# Reading a minibinder's interface with a MarR family regulator

The target was a DNA-binding MarR family transcriptional regulator.

Target sequence: MISRAKASEMLDLFSSVKRAKGWAETQMYAPWELGPTQVRLLEYLAEHNGVSQSQLAKATDTDKALTGRALQTLIDRGWLLRERSSEDARAYVLSLAPAGRKLVKELGKMRNQVIERLARTLDSRDVDDFRRIAGKLLAPVQ

Starting minibinder: SKKSKEEEVKEAIAEVKKANKKAGGKDSAKKVLKAVQKAVAAAMLADSEEAFKEILDFLKENKDKLTSDPKSAKQYDRIEKFLKFLLGEQ

This is the structural model for those sequences.
């Protein structure tokens, strides 16, 4: 069992890593003026076409109001389509427009560069240790 | 007509330099740093280490101007650290 001071230090390190990740994402998304919520929605739709707004909010753990505003912006920018369901004309489903699919591919290329840099600096033991530690931290909340 | 990724990088860097020469007043650092962010993204899409180095050199040469207010200083620091990470510098 570790001391209170070491546990506090570990939480500070986690916050620093999270902040660094946010800074990197800000750089990657800046040309499209995208926030993290919008990127999560786009990436989910790249793998799950034709879902409702409610399904999307739940799947991405995003507040309903934030989801609605983010989706409207993405539709207005021409990256998403909102269409009536062929199975239920009262329901709407969301999908990526061709421009949205291109955008997700470009975001993926940028993410791959970050991954490649990390792969140069980390080894498999680093990843195994992080997975083991994360498992301990997440166990009480699962 | 298609533009190559290299042409997009050159144009983005030119826009940074243009913004820096034109810049005056309170918003000048913010406008230059926004152009820098676009140039970094273009360099990433082109996978151009040369462009990363050129942009980083630009940031170093203009540090005093680009860090003249707290918000710009914070953004400068974020971009600089990200470029150093991409270049493998410590």
């Amino acid at each position: 069992m570790i001391s209170r001071a070491k546990a506090s230090e570990m939480l500070d390190l986690f916050s620093s890593v999270k902040r660094a990740k946010g800074w990197a994402e800000t750089q990657m998304y800046a040309p499209w003026e995208l926030g993290p919520t919008q990127v999560r929605l786009l990436e989910y739709l790249a793998e799950h076409n034709g879902v409702s707004q409610s399904q999307l909010a739940k799947a991405t753990d995003t507040d309903k109001a934030l989801t609605g505003r983010a989706l409207q912006t993405l539709i207005d920018r021409g990256w998403l389509l909102r269409e009536r369901s062929s199975e239920d004309a009262r329901a709407y489903v969301l999908s990526l427009a061709p421009a949205g699919r291109k955008l997700v591919k470009e975001l993926g290329k940028m993410r791959n560069q970050v991954i490649e840099r990390l792969a140069r600096t980390l080894d498999s033991r680093d990843v195994d240790d992080f997975r083991r530690i994360a498992g301990k931290l997440l166990a009480p909340v699962q | 007509s298609k533009k190559s990724k290299e042409e997009e990088v050159k144009e983005a860097i030119a826009e940074v330099k243009k913004a820096n020469k034109k810049a005056g007043g309170k918003d000048s650092a913010k406008k230059v740093l926004k152009a820098v962010q676009k140039a970094v993204a273009a360099a990433m899409l082109a996978d151009s280490e040369e462009a990363f180095k050129e942009i980083l050199d630009f940031l170093k040469e203009n540090k005093d101007k680009l860090t003249s207010d707290p918000k710009s200083a914070k953004q400068y620091d974020r971009i600089e650290k990200f470029l150093k990470f991409l270049l493998g510098e410590q």

All structures and binding changes described here are computed predictions, not measurements.

## Helix 4 and the core contacts

The first variant put tryptophan in place of the binder's Lys81, lysine in place of Phe82 and methionine in place of Phe85. Lys81 had no steady partner, but Phe82 lay against the target's Ala24, Gln27 and Val114, and Phe85 against Val114, Arg117 and Leu118. Predicted affinity fell sharply, with no reliable pose. Stripping two rings from a largely nonpolar surface was the likely cause.

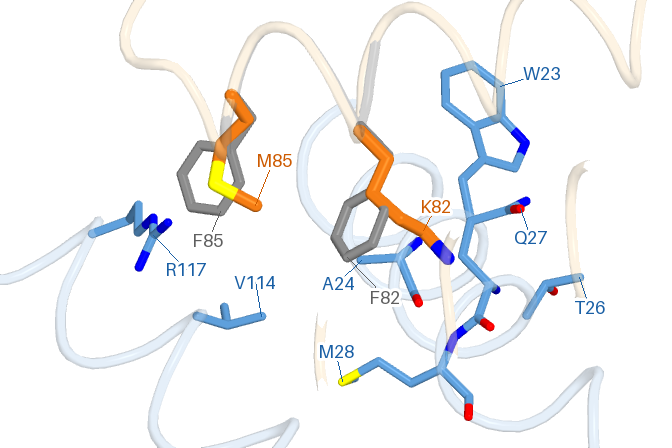
Lys82 and Met85 overlaid on the earlier pose near target Gln27, Val114 and Arg117, with old side chains gray, new ones orange and target residues blue. The close-ups each come from a single predicted structure, whose polar contacts are dashed; the text counts only contacts that most of the models share.

Next came alanine in place of Lys10, methionine in place of Phe52 and valine in place of Ile79. Lys10 had no lasting contact, Phe52 grazed the target's Gln113 and Arg117, and Ile79 grazed Gln27. The modelled interaction got much stronger, making this the running best. The mutated positions gained no contacts. Binder Ala41 picked up target Met110 and binder Phe82 picked up Trp23, while three contacts elsewhere disappeared, so the helices may have settled differently.

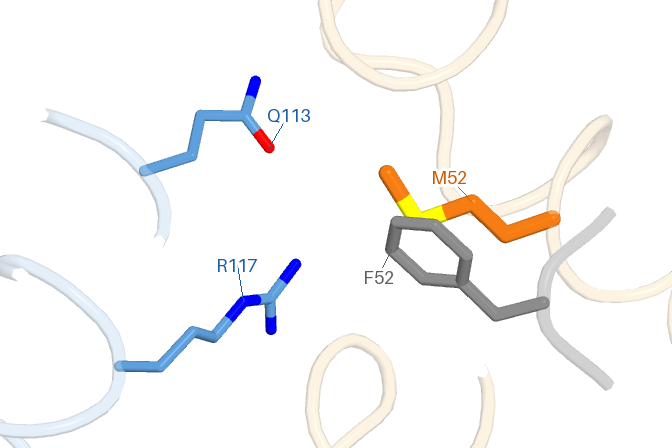
Methionine in place of Phe52, beside target Gln113 and Arg117.

Serine in place of Ala41 came with alanine in place of Val79 and methionine in place of Leu87. Ala41 had rested on the target's Pro31 and Met110, while the others brushed Gln27 and Arg117, respectively. This was expected to be a much weaker binder. Ser41 hydrogen-bonded to target Gln27 but left Met110, and binder Lys34 lost its salt bridge to Glu33. Polar bonds may have been poor compensation for nonpolar packing.

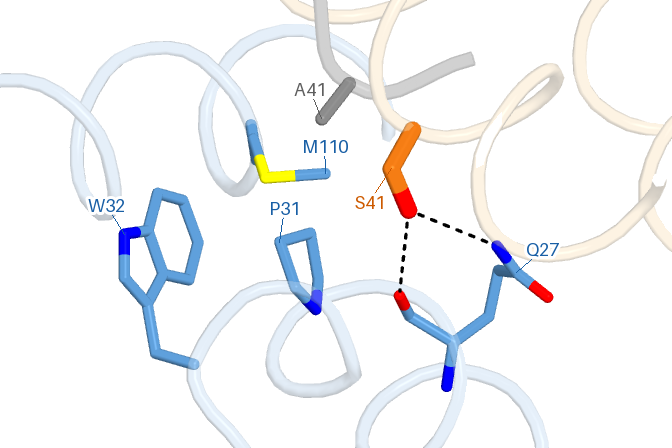
Serine in place of Ala41, with target Gln27, Pro31 and Met110.

Another variant had tyrosine in place of Lys38, glutamine in place of both Glu49 and Leu86, and tryptophan in place of Phe85. Lys38 had touched the target's Pro31, Glu49 and Leu86 had bonded to Arg117, and Phe85 had covered the Val114 patch. Predicted affinity dropped steeply. Three positions kept their partners, but neutral Gln49 lost the salt bridge, as did binder Lys34. The bulkier Trp85 may have shifted the fit.

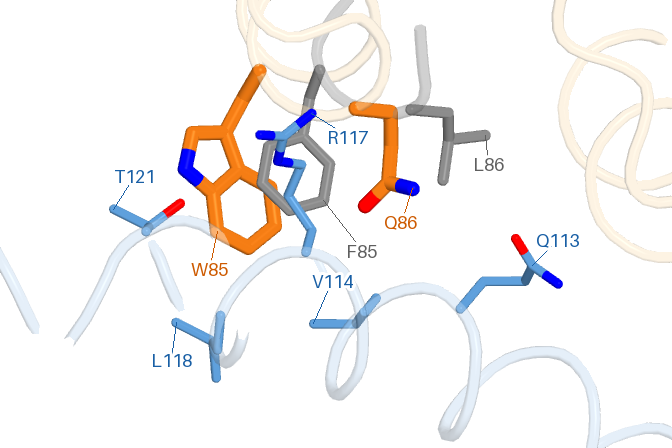
Trp85 and Gln86 near target Val114, Arg117 and Leu118.

## The Trp23 edge and the periphery

Asparagine in place of Arg78, which only skimmed the target's Trp23 and Gln27, was predicted to boost binding and joined the running best. Asn78 hydrogen-bonded to Trp23. A short amide can accept a bond from the indole NH, which arginine cannot, and that plausibly explained the gain.

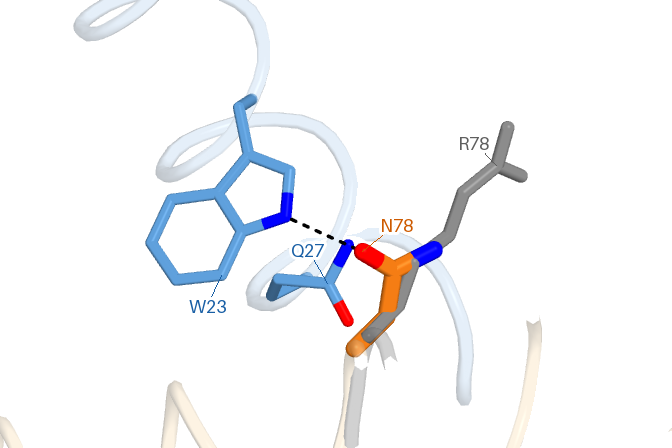
Asparagine in place of Arg78, beside target Trp23 and Gln27.

The following variant carried glutamate in place of both Lys18 and Asp47, aspartate in place of Glu49 and methionine in place of Gln75. In the current model only Asp47 reached the target, lightly, at Gln113. The modelled interaction got stronger, and all four were kept. Contacts stayed the same and offered no explanation.

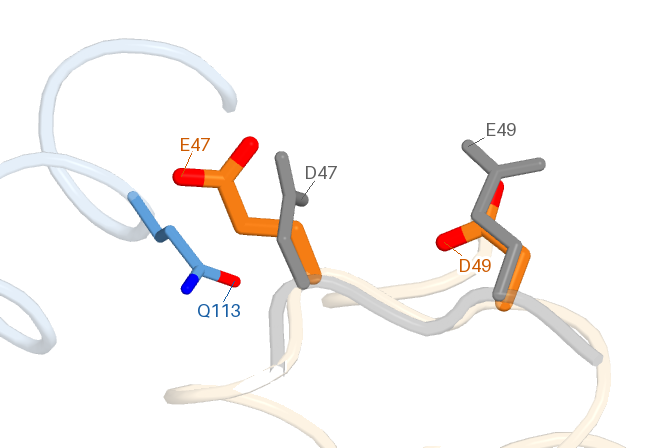
Glu47 and Asp49, with target Gln113.

Aspartate in place of Lys38 and glutamine in place of Ala41 were combined with alanine in place of Lys81 and tyrosine in place of Phe85. Lys38 and Ala41 had met the target's Pro31, Ala41 also Met110, Lys81 now Trp23, and Phe85 the Val114 patch. The set was predicted to be strongly deleterious and gave no dependable pose. Crowding at position 41 or a poorly accommodated hydroxyl at 85 could have been responsible.

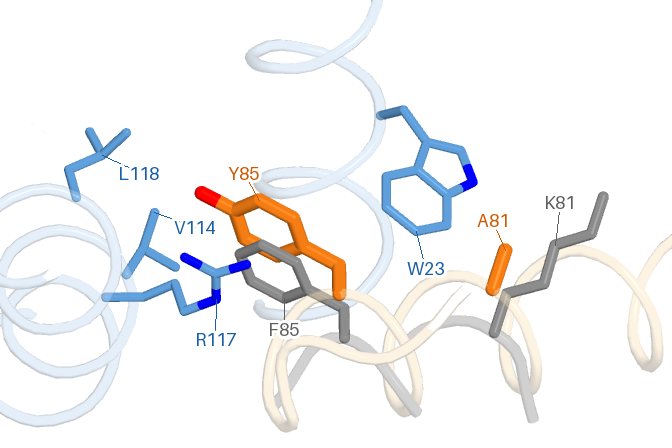
Tyr85 and Ala81, with target Trp23, Val114, Arg117 and Leu118.

On its own, arginine in place of Lys81, which leaned on the target's Trp23, was predicted to be neutral and was not adopted. Arg81 kept that contact, suggesting that either long, positive side chain could lie along the ring.

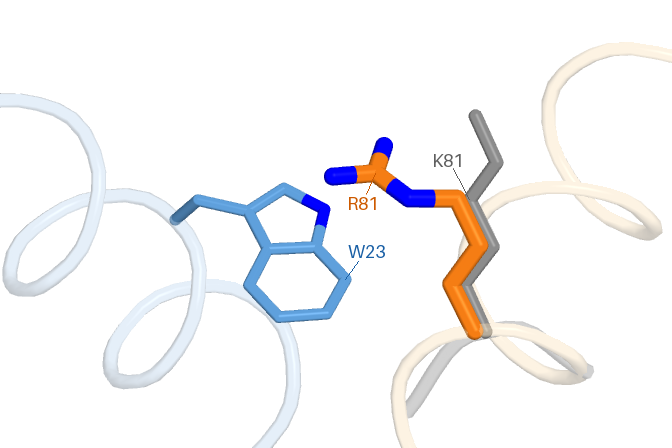
Arginine in place of Lys81, beside target Trp23.

Leucine in place of Asn78 altered the residue that hydrogen-bonded to the target's Trp23 and sat against Gln27. Predicted affinity fell. Leu78 hardly reached either one. Since leucine is similar in size but nonpolar, this supported a role for the hydrogen bond.

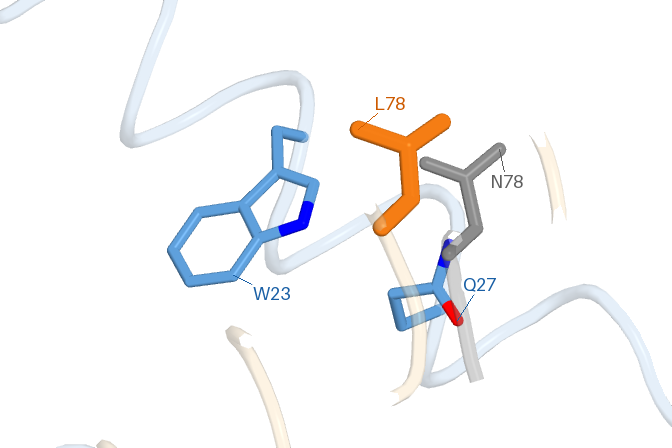
Leucine in place of Asn78, with target Trp23 and Gln27.

## Helix 2 and its helix 4 neighbours

One variant introduced asparagine in place of Lys5, alanine in place of Leu45 and isoleucine in place of Phe82. Lys5 had grazed the target's Glu106, Leu45 had nestled against Glu106, Lys109 and Met110, and Phe82 had spanned Trp23, Gln27 and Val114. The modelled interaction got far weaker, leaving no trustworthy pose. Shrinking two central hydrophobic residues probably left gaps.

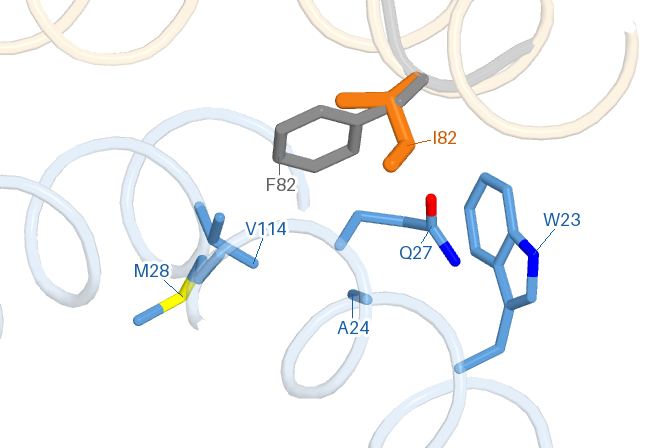
Isoleucine in place of Phe82, overlaid on the earlier pose near target Trp23, Gln27 and Val114.

Tyrosine in place of Gln37, a residue just within reach of the target's Ala30 and Pro31, left predicted affinity about level and was not retained. Tyr37 hydrogen-bonded to Gln27 and lay against it and Ala30. Extra contacts evidently did not guarantee a gain.

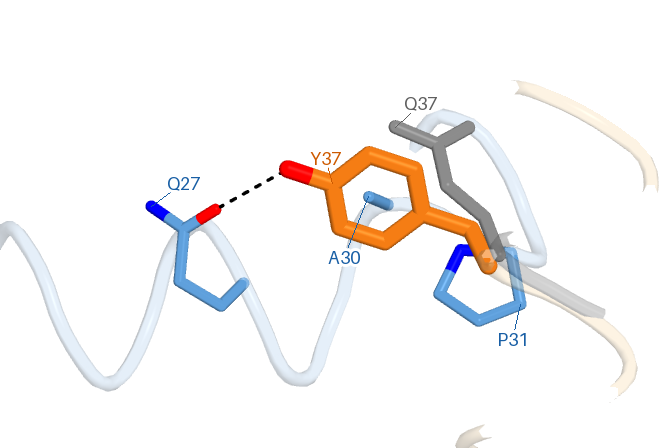
Tyrosine in place of Gln37, with target Gln27, Ala30 and Pro31.

Valine in place of both Lys38 and Met44 accompanied threonine in place of Asn78 and histidine in place of Phe82. Lys38 had brushed the target's Pro31, Met44 had engaged Met110 and Gln113, and the other two had held Trp23 and Gln27, with Phe82 also on Val114. This was predicted to diminish binding greatly, and no credible pose emerged. Valine may have been too short at 44, or histidine too polar at 82.

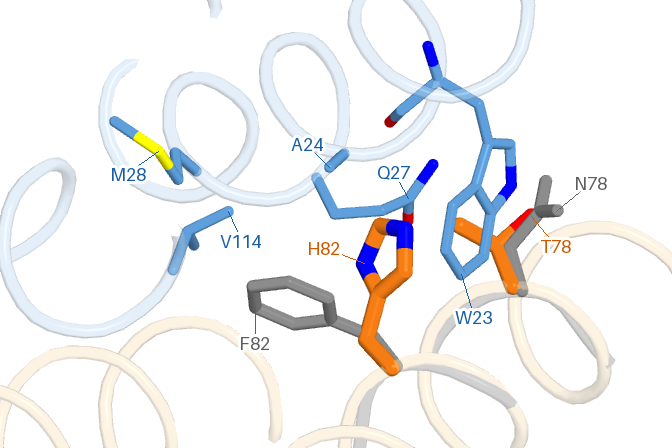
His82 and Thr78 overlaid on the earlier pose near target Trp23, Gln27 and Val114.

Arginine in place of Lys34 was tested with isoleucine in place of Leu45, Phe85 and Leu86. These had contacted the target's Glu33, Met110 region, Val114 patch and Arg117, respectively. Predicted affinity plunged, and the placement became uncertain. Isoleucine branches close to the backbone, so it may have fitted badly despite being hydrophobic.

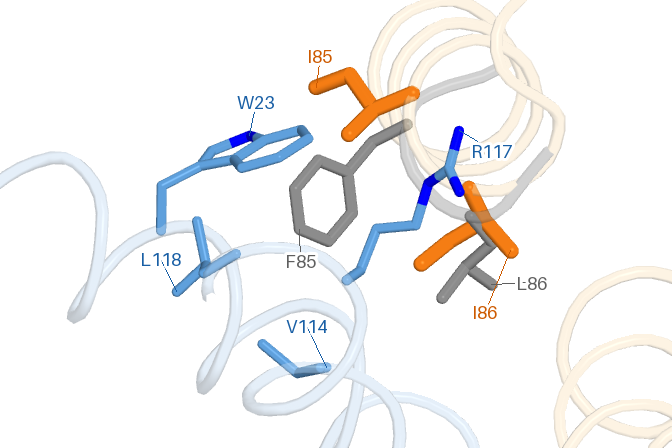
Ile85 and Ile86 overlaid on the earlier pose near target Val114, Arg117 and Leu118.

## The binder's tail and both contact helices

Serine in place of Gly88, a loop residue without a steady partner, was predicted to be neutral, so glycine stayed. Ser88 hydrogen-bonded to the target's Arg120, but such a peripheral bond may offer little advantage over bonding to water.

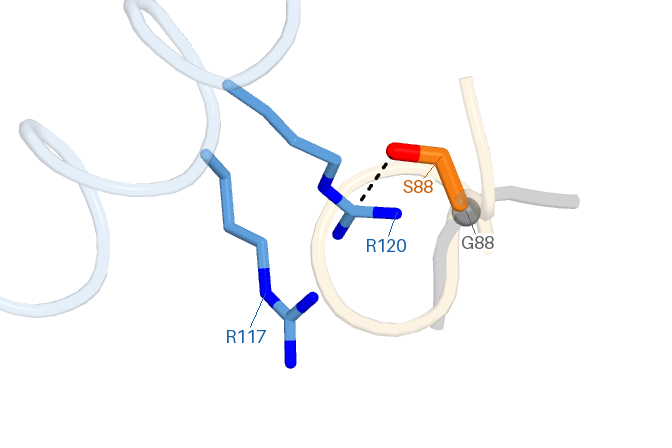
Serine in place of Gly88, with target Arg117 and Arg120.

Then came histidine in place of Leu45, serine in place of Met52 and tyrosine in place of Phe82. Leu45 had occupied the target's Met110 region, Met52 had skimmed Gln113, and Phe82 had linked Trp23, Gln27 and Val114. The variant was expected to be a far weaker binder and lacked a convincing pose. All three mutations added polarity, probably disturbing nonpolar packing.

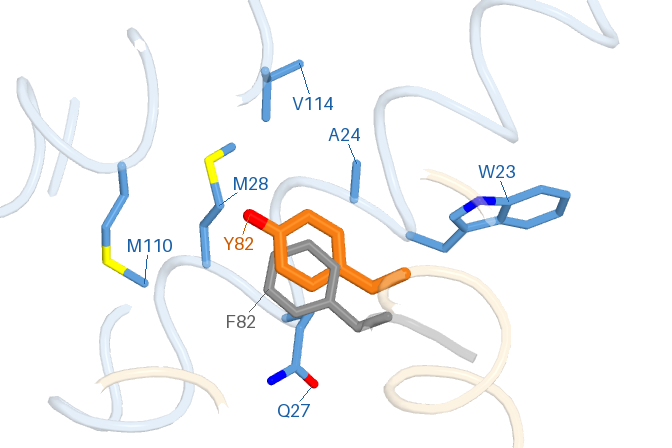
Tyrosine in place of Phe82, with target Trp23, Gln27 and Val114.

Glycine in place of Lys34 was grouped with alanine in place of Val79 and histidine in place of Leu87. Lys34 had paired with the target's Glu33, while the others grazed Gln27 and Arg117. The modelled interaction got much weaker. The Glu33 salt bridge and the light Arg117 contact vanished, although binder Lys5 gained a bridge to Glu106. Glycine may also have loosened helix 2, and Ala79 appeared in a steep predicted loss for the second time.

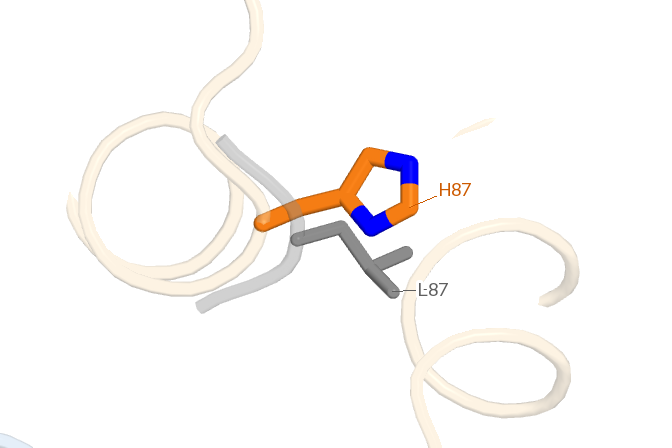
Histidine in place of Leu87, with no target residue close enough to draw.

A further variant placed glutamate in place of Lys34, Lys38 and Phe85, and arginine in place of Asn78. The originals had met the target's Glu33, Pro31, Val114 patch and Trp23, respectively. It was predicted to be severely deleterious, with no reliable pose. Glu34 would likely repel target Glu33, and Glu85 would put charge against nonpolar side chains.

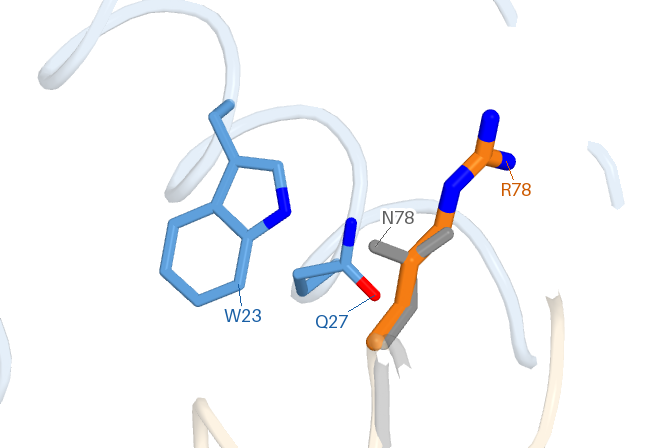
Arginine in place of Asn78, overlaid on the earlier pose beside target Trp23 and Gln27.

Tryptophan in place of Gln37, Asn78 and Leu86 came with glutamate in place of Leu87. Gln37 had skimmed the target's Ala30 and Pro31, Asn78 had bonded to Trp23, and both leucines had reached Arg117. Predicted affinity fell heavily. The new rings met target Gln27, Trp23, Gln113 and Arg117, but the Trp23 hydrogen bond disappeared, and binder Ala41, Met44 and Lys81 each lost a contact. The added bulk may have pried the surfaces apart.

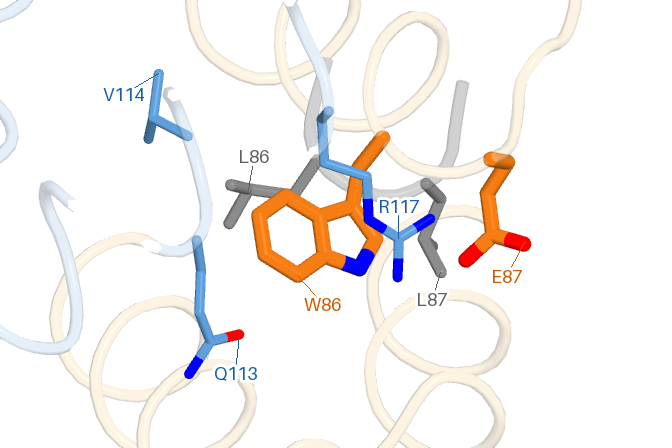
Trp86 and Glu87, with target Gln113, Val114 and Arg117.

## What this target wants from a binder

The overall best design carried Ala10, Glu18, Glu47, Asp49, Met52, Met75, Asn78 and Val79. It was expected to be a much stronger binder than the start, and its interface was modelled with confidence.

Best design: SKKSKEEEVAEAIAEVKEANKKAGGKDSAKKVLKAVQKAVAAAMLAESDEAMKEILDFLKENKDKLTSDPKSAKMYDNVEKFLKFLLGEQ

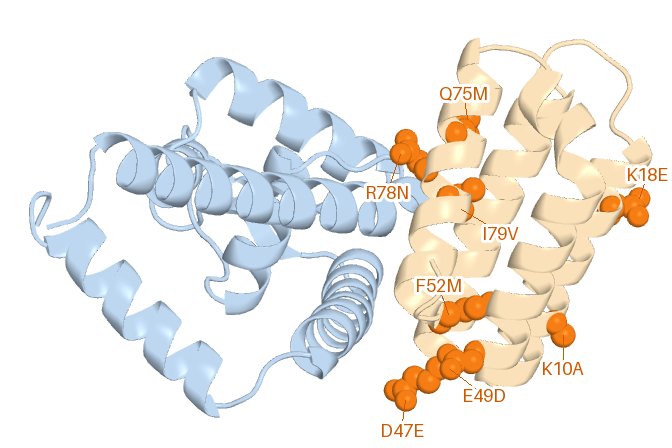
The whole complex, with the target pale blue, the binder pale orange and side chains that differ from the start as orange spheres.

The predictions favored a hydrophobic centre. On helix 4, that meant phenylalanine at 82 against the target's Trp23, Gln27 and Val114, and at 85 against Val114, Arg117 and Leu118. On helix 2, it meant small Ala41 with longer Met44 and Leu45 around target Met110. These residues were only changed in combinations, so their individual importance remained an inference.

Around that centre, the models favored lysine at 34 facing target Glu33, and Leu86 with its backbone hydrogen bond to Arg117. Target Trp23 was best served by a short amide at 78, with either lysine or arginine at 81. The predictions argued against adding charge, polarity or bulk to the centre, or trimming its large side chains, and they gave no clear reward for extra hydrogen bonds at 37 or 88.